Student: How does this nanobody sit on its target, a CdiI immunity protein domain-containing protein from an Acidobacteriota bacterium? Numbering is sequential along each chain.

Target: MSRGDDSRIDPADYSALSNFLRGYLHEDSALEYESPRAAAQAFRKDADERETSIVRSELDHLLQVTSAVPESQLIRILADQLGCRRHFRTRKEVEQLRDALK

Starting design: QVQLQESGGGLVQPGGSLRLSCSASGSISSFLAVGWYRQALGKQRELVANIDRFGPIIYIDSVKGRFTISRDNAKNMVYLQMNSLKPEDTAVYFCNALRAGPGGGGPNIDYWGQGTQVTVSS

Modelled complex:
């Protein structure tokens, strides 16, 4: 499935998601939040409904465009391109983060 | 910085139509969202319609079916077609654009136009 650069993304298309990941799922986030779900809940309280909707929409779009690539590549995109420092192991965990941003 | 300029407001009779336009000095395709808000005299500014970059178009209930937001990325324009206008639609209408904040974790940045008056009166 992953062949060369066919699943490349443009990080500029995911800037709100990246801001969320860098701010709430940073290297020390486990000291502040019990889980990625708790981090998402804190973000919803800090942000307004429009900002939360934008982040969820970007994450949903990322999940759609990476649906045919290995989950390890999705995890690397989140970490290496979008700044997530909280470790995700599976696509399902990332989907659970999206659903917590409702 | 991004500058937004509204036009197309005016005085119209109930049931009438107006088309608001918003020109942006920069590329709107790079914004997280673009939209229209309104503020009636003595009231707080409220969302009217919004287009997320990847999400659905959102309208408040009171304008659904009557107002249509659209954008033209090539011309850096955002539009609000307002049909079946009612006196309660009377307000200053503001174009809004939301851009990602600098760096990680920072707040996003709202840009606002100066506003255009819409008055619906017999």

Tutor: It lies against a mostly helical surface. Binder Y37, N96, L98 and D110 surround target R50, CDR2 reaches target A12, D13, E58 and H61, and CDR3 meets target N19. All structures and effects on binding here come from prediction, not laboratory measurement.

Student: The first trial is L32D/D52A/F54N. What do those residues touch?

Tutor: In CDR1, L32 rests on target A16 and I54. In CDR2, D52 grazes target S53, I54 and S57, while F54 lies against target D13, Y14, E58 and H61. The combination is predicted to destabilize the complex, so the start remains the working design. No reliable pose emerges, perhaps because two hydrophobic side chains become polar.

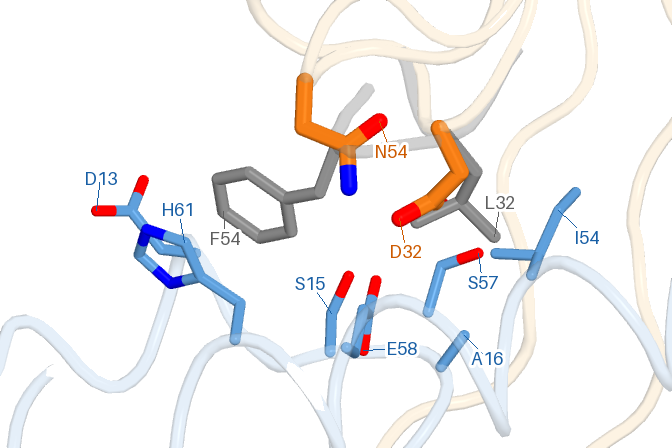
F54N and L32D near target A16, I54, E58 and H61, with old side chains gray, new ones orange and target residues blue. These views use one predicted model apiece and draw its polar contacts as dashes; the description keeps to bonds found in a majority of the models.

Student: What about F54L/G55Q, changing that phenylalanine and a glycine that skims target S57?

Tutor: This pair is predicted to destabilize the complex and is dropped. The pose is uncertain; leucine may cover less surface than the ring, or glutamine may strain the turn.

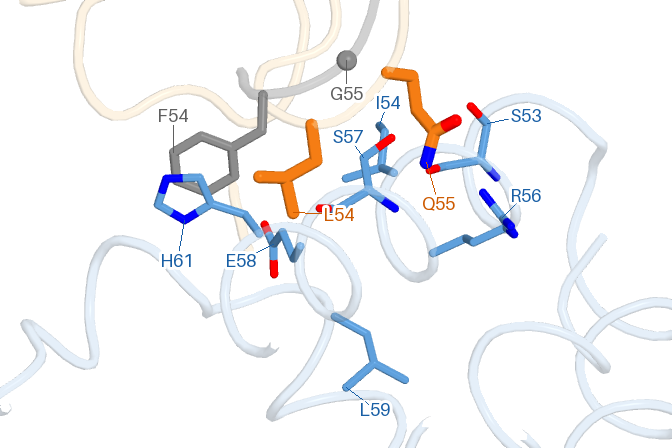
F54L and G55Q near target S57, E58 and H61.

Student: And R53G/G101S?

Tutor: Binder R53 hydrogen-bonds to the backbone of target A12, and G101 in CDR3 brushes target N19. The substitutions are predicted to stabilize the complex greatly, giving a new working design. G53 makes no lasting contact, while S101 hydrogen-bonds to target N19 and binder G105 loses its backbone bond there. Either substitution could be responsible.

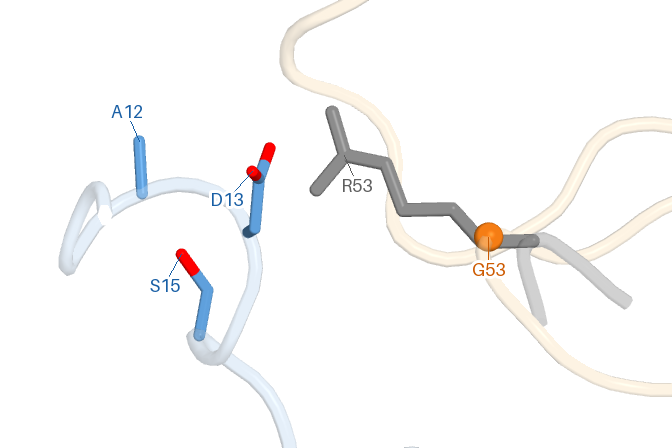
R53G beside target A12, D13 and S15.

Student: Suppose G53R replaces that contact-free glycine, with S101 kept.

Tutor: That is predicted to destabilize the complex greatly, so G53 stays. Yet the arginine hydrogen-bonds to target A12, D13 and S15 and forms a salt bridge with target E58. These contacts don't explain the result, but the reversal suggests that removing arginine drove the previous gain.

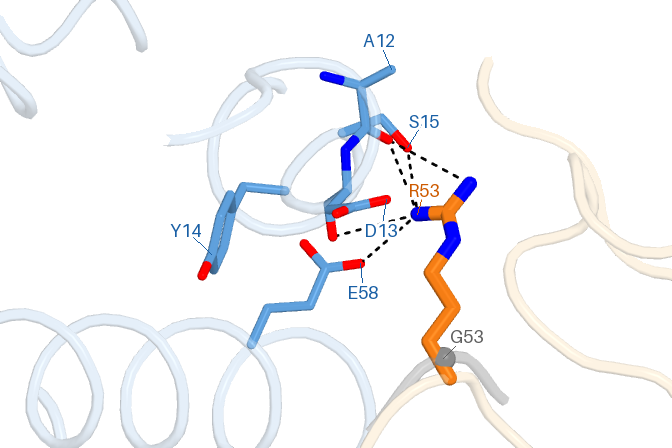
G53R among target A12, D13, S15 and E58.

Student: How does F54Y/P56T/G106A fare?

Tutor: Binder F54 sits by target D13, Y14, E58 and H61, P56 has no stable partner, and G106's backbone bonds to target N19. The trio is predicted to stabilize the complex and is carried forward. Y54 hydrogen-bonds to the backbone of target D13, T56 and D52 both bond to target S57, and A106 loses contact. Adding hydroxyls while retaining the ring plausibly helps, though no substitution is isolated.

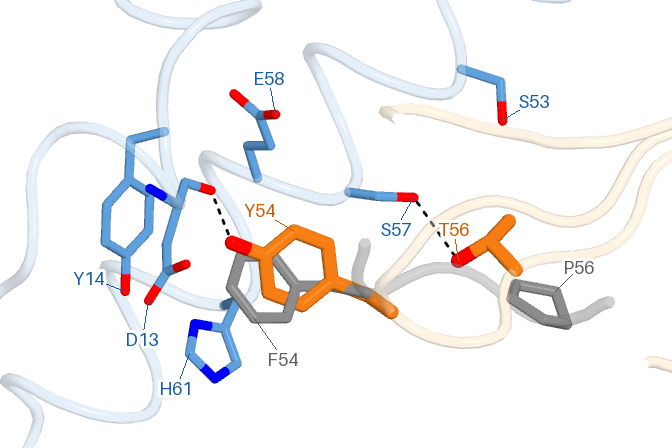
F54Y and P56T near target D13, S57, E58 and H61.

Student: D110 in CDR3 has a salt bridge with target R50. What does D110F do?

Tutor: It is predicted to destabilize the complex severely and is discarded. No dependable pose remains, probably because a bulky, neutral ring cannot replace the arginine's charged partner.

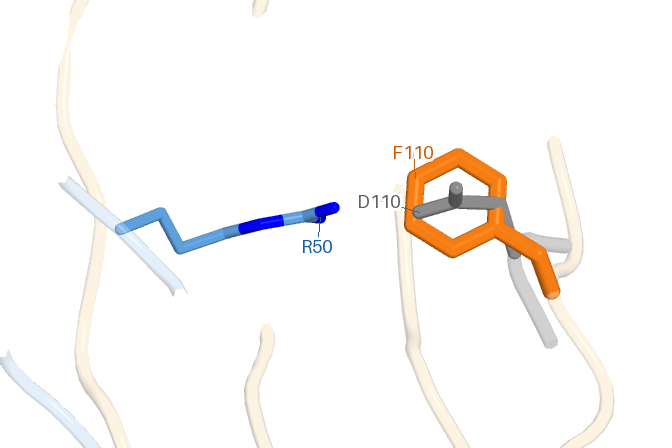
D110F beside target R50.

Student: And L32R, at the leucine resting on target A16 and I54?

Tutor: Leucine stays, because arginine is predicted to destabilize the complex. R32 bonds to target A12 and S15 and pairs with target E58, but binder N108 loses a hydrogen bond to target E51. Burying a charge where leucine fits may cost more than the new bonds repay.

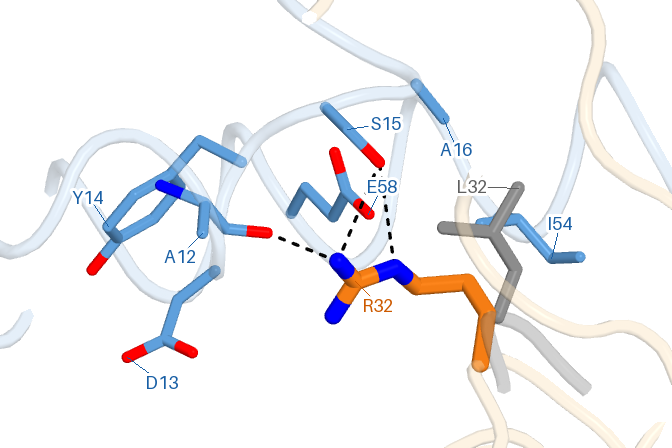
L32R near target A12, S15, A16, I54 and E58.

Student: What happens with N50D/G53R?

Tutor: Binder N50 in CDR2 leans on target R50, and G53 has no steady partner. Together they are predicted to stabilize the complex, and both join the working design. D50 adds a salt bridge to target R50, while R53 bonds to the backbone of target A12 and D13 and pairs with target E58. Since G53R alone fared badly earlier, either the aspartate outweighs it or the altered surroundings now suit it.

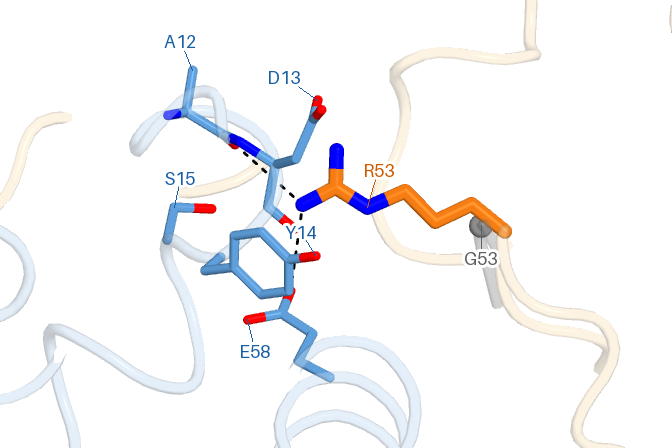
G53R near target A12, D13 and E58.

Student: G104 in CDR3 makes no persistent contact. What about G104P?

Tutor: Proline is predicted to stabilize the complex and is kept. It settles against target R22, and hydrogen bonds appear from binder R53, S101 and N108 to target S15, N19 and E51, respectively. It may stiffen this glycine-rich loop in a useful shape.

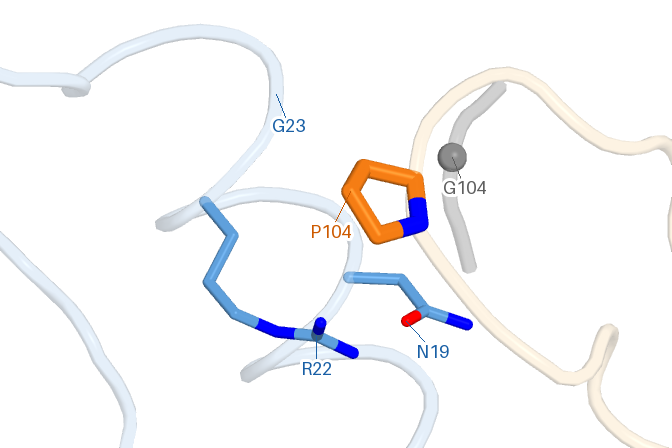
G104P near target N19, R22 and G23.

Student: And D50N/D52L?

Tutor: Binder D50 pairs with target R50, and D52 hydrogen-bonds to target S57. Replacing both is predicted to destabilize the complex sharply, so the aspartates stay. N50 hardly reaches the arginine, and L52 lies against target S53 and I54. Nonpolar contact apparently cannot make up for the lost salt bridge and hydrogen bond.

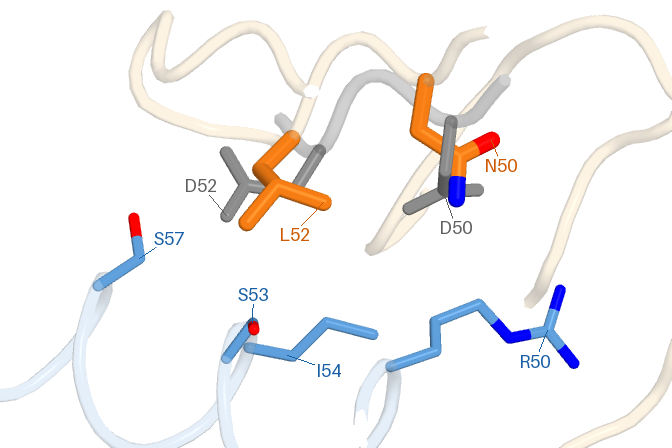
D52L and D50N near target R50, S53, I54 and S57.

Student: What does R53E/S101R do?

Tutor: Binder R53 engages target A12, D13, S15 and E58, while S101 bonds to target N19 through both backbone and side chain. A large destabilization of the complex is predicted, and neither is kept. E53 sits close to target E58, where like charges probably repel, and R101 only grazes target N19.

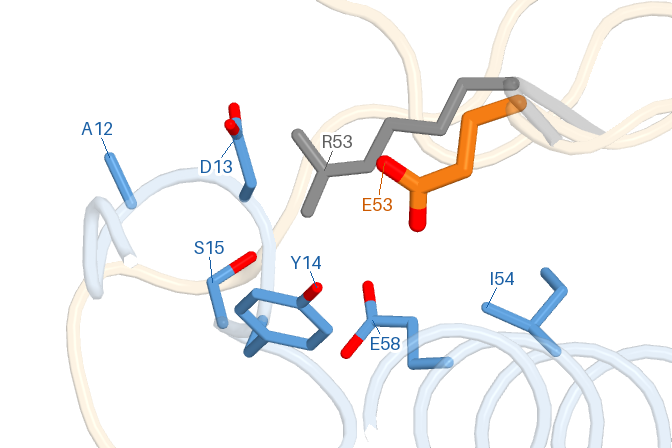
R53E near target A12, D13, S15 and E58.

Student: How about Y54L/N96Y?

Tutor: Binder Y54 contacts target D13, E58 and H61, and N96 in CDR3 hydrogen-bonds to target R50. The pair is predicted to destabilize the complex markedly and is set aside. The pose becomes unreliable; one site loses a ring while the other may be crowded by gaining one.

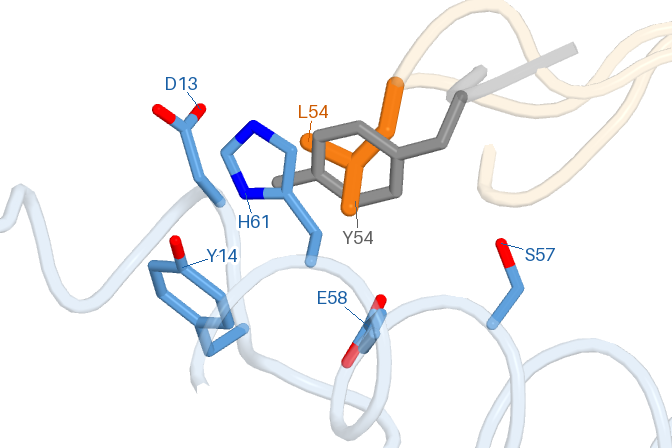
Y54L near target D13, E58 and H61.

Student: D50S/N108S changes the binder's salt bridge to target R50 and its hydrogen bond to target E51. With what effect?

Tutor: The serines are predicted to destabilize the complex, leaving the working design unchanged. S50 still touches target R50 but lacks charge, and S108 seems too short to bond to target E51.

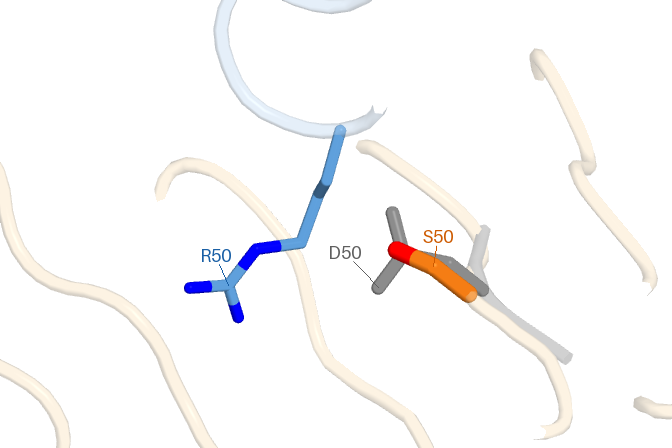
D50S beside target R50.

Student: And D52Y/R53N?

Tutor: Binder D52 bonds to target S57, and R53 spans target A12, D13, S15 and E58. This trial is predicted to destabilize the complex substantially and is not retained. Y52 bonds to target S53 and covers target I54 and S57, but N53 merely skims target D13. Losing the arginine's network may hurt, and tyrosine may displace neighbours, since binder A33, D50 and I58 lose packing.

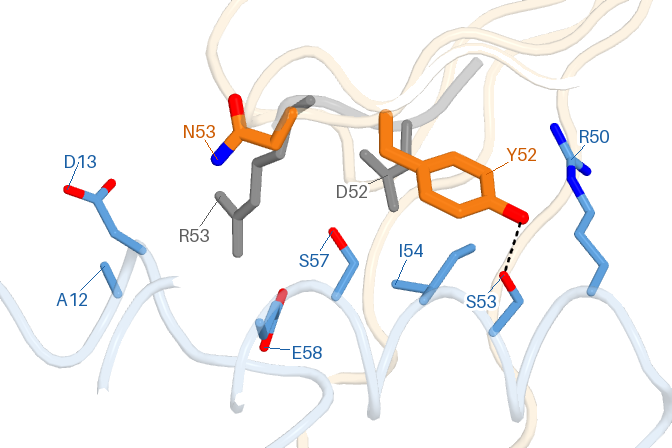
D52Y and R53N near target D13, S53, I54, S57 and E58.

Student: What about N96F alone, replacing the hydrogen-bond partner of target R50?

Tutor: By itself it is predicted to destabilize the complex heavily, so N96 stays. The ring lies against target R50 without the hydrogen bond, and binder L98 and I58 lose packing. As the tyrosine trial also suggests, this position seems to need something small and polar.

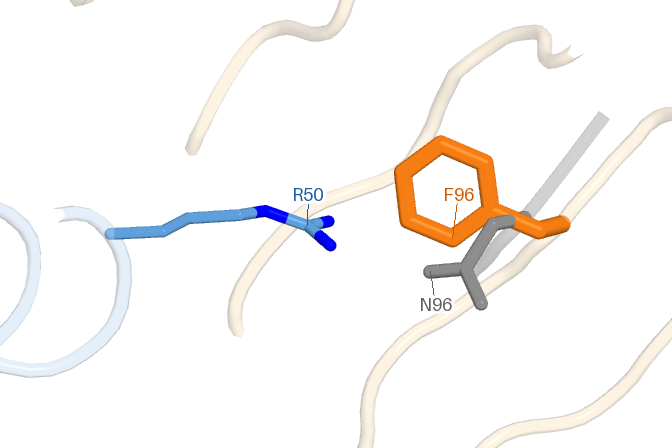
N96F beside target R50.

Student: And Y54L/G103Y?

Tutor: Binder Y54 meets target D13, E58 and H61, while G103 in CDR3 brushes target N19 and R22. These substitutions are predicted to destabilize the complex and are dropped. L54 touches target S57, E58 and H61 but loses the bond to target D13, and Y103 finds no lasting partner. That lost bond may matter, though binder R53 and S101 also lose hydrogen bonds.

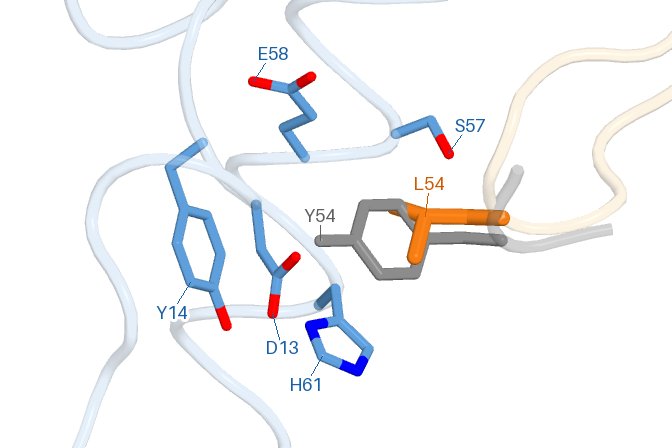
Y54L near target D13, S57, E58 and H61.

Student: Which design is best overall?

Tutor: The working design reached with G104P, which differs from the start by N50D/F54Y/P56T/G101S/G104P/G106A. It is predicted to form a far more stable complex than the start, with a confidently modelled interface.

Its sequence is: QVQLQESGGGLVQPGGSLRLSCSASGSISSFLAVGWYRQALGKQRELVADIDRYGTIIYIDSVKGRFTISRDNAKNMVYLQMNSLKPEDTAVYFCNALRASPGPGAPNIDYWGQGTQVTVSS

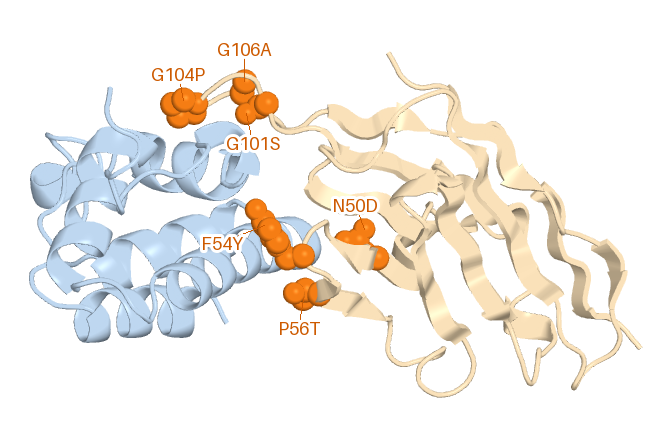
The final complex, with the target pale blue, the binder pale orange and side chains that differ from the start as orange spheres.

Student: So what does this target want from a binder?

Tutor: The predictions favor surrounding target R50 with aspartates at binder 50 and 110 and hydrogen bonds from Y37 and N96. They favor leucine at binder 32 against target A16 and I54, and an aromatic ring at binder 54 by target E58 and H61. Small polar side chains suit binder 52 and 56, facing target S57, and binder 101, facing target N19, while proline suits binder 104 beside target R22. Several of these preferences rest on combined substitutions. Arginine at binder 53 depends on context, so its many contacts are no guarantee. The predictions argue against rings at binder 96 or 110, charge at binder 32, bulk at binder 52, and an acid at binder 53 facing target E58.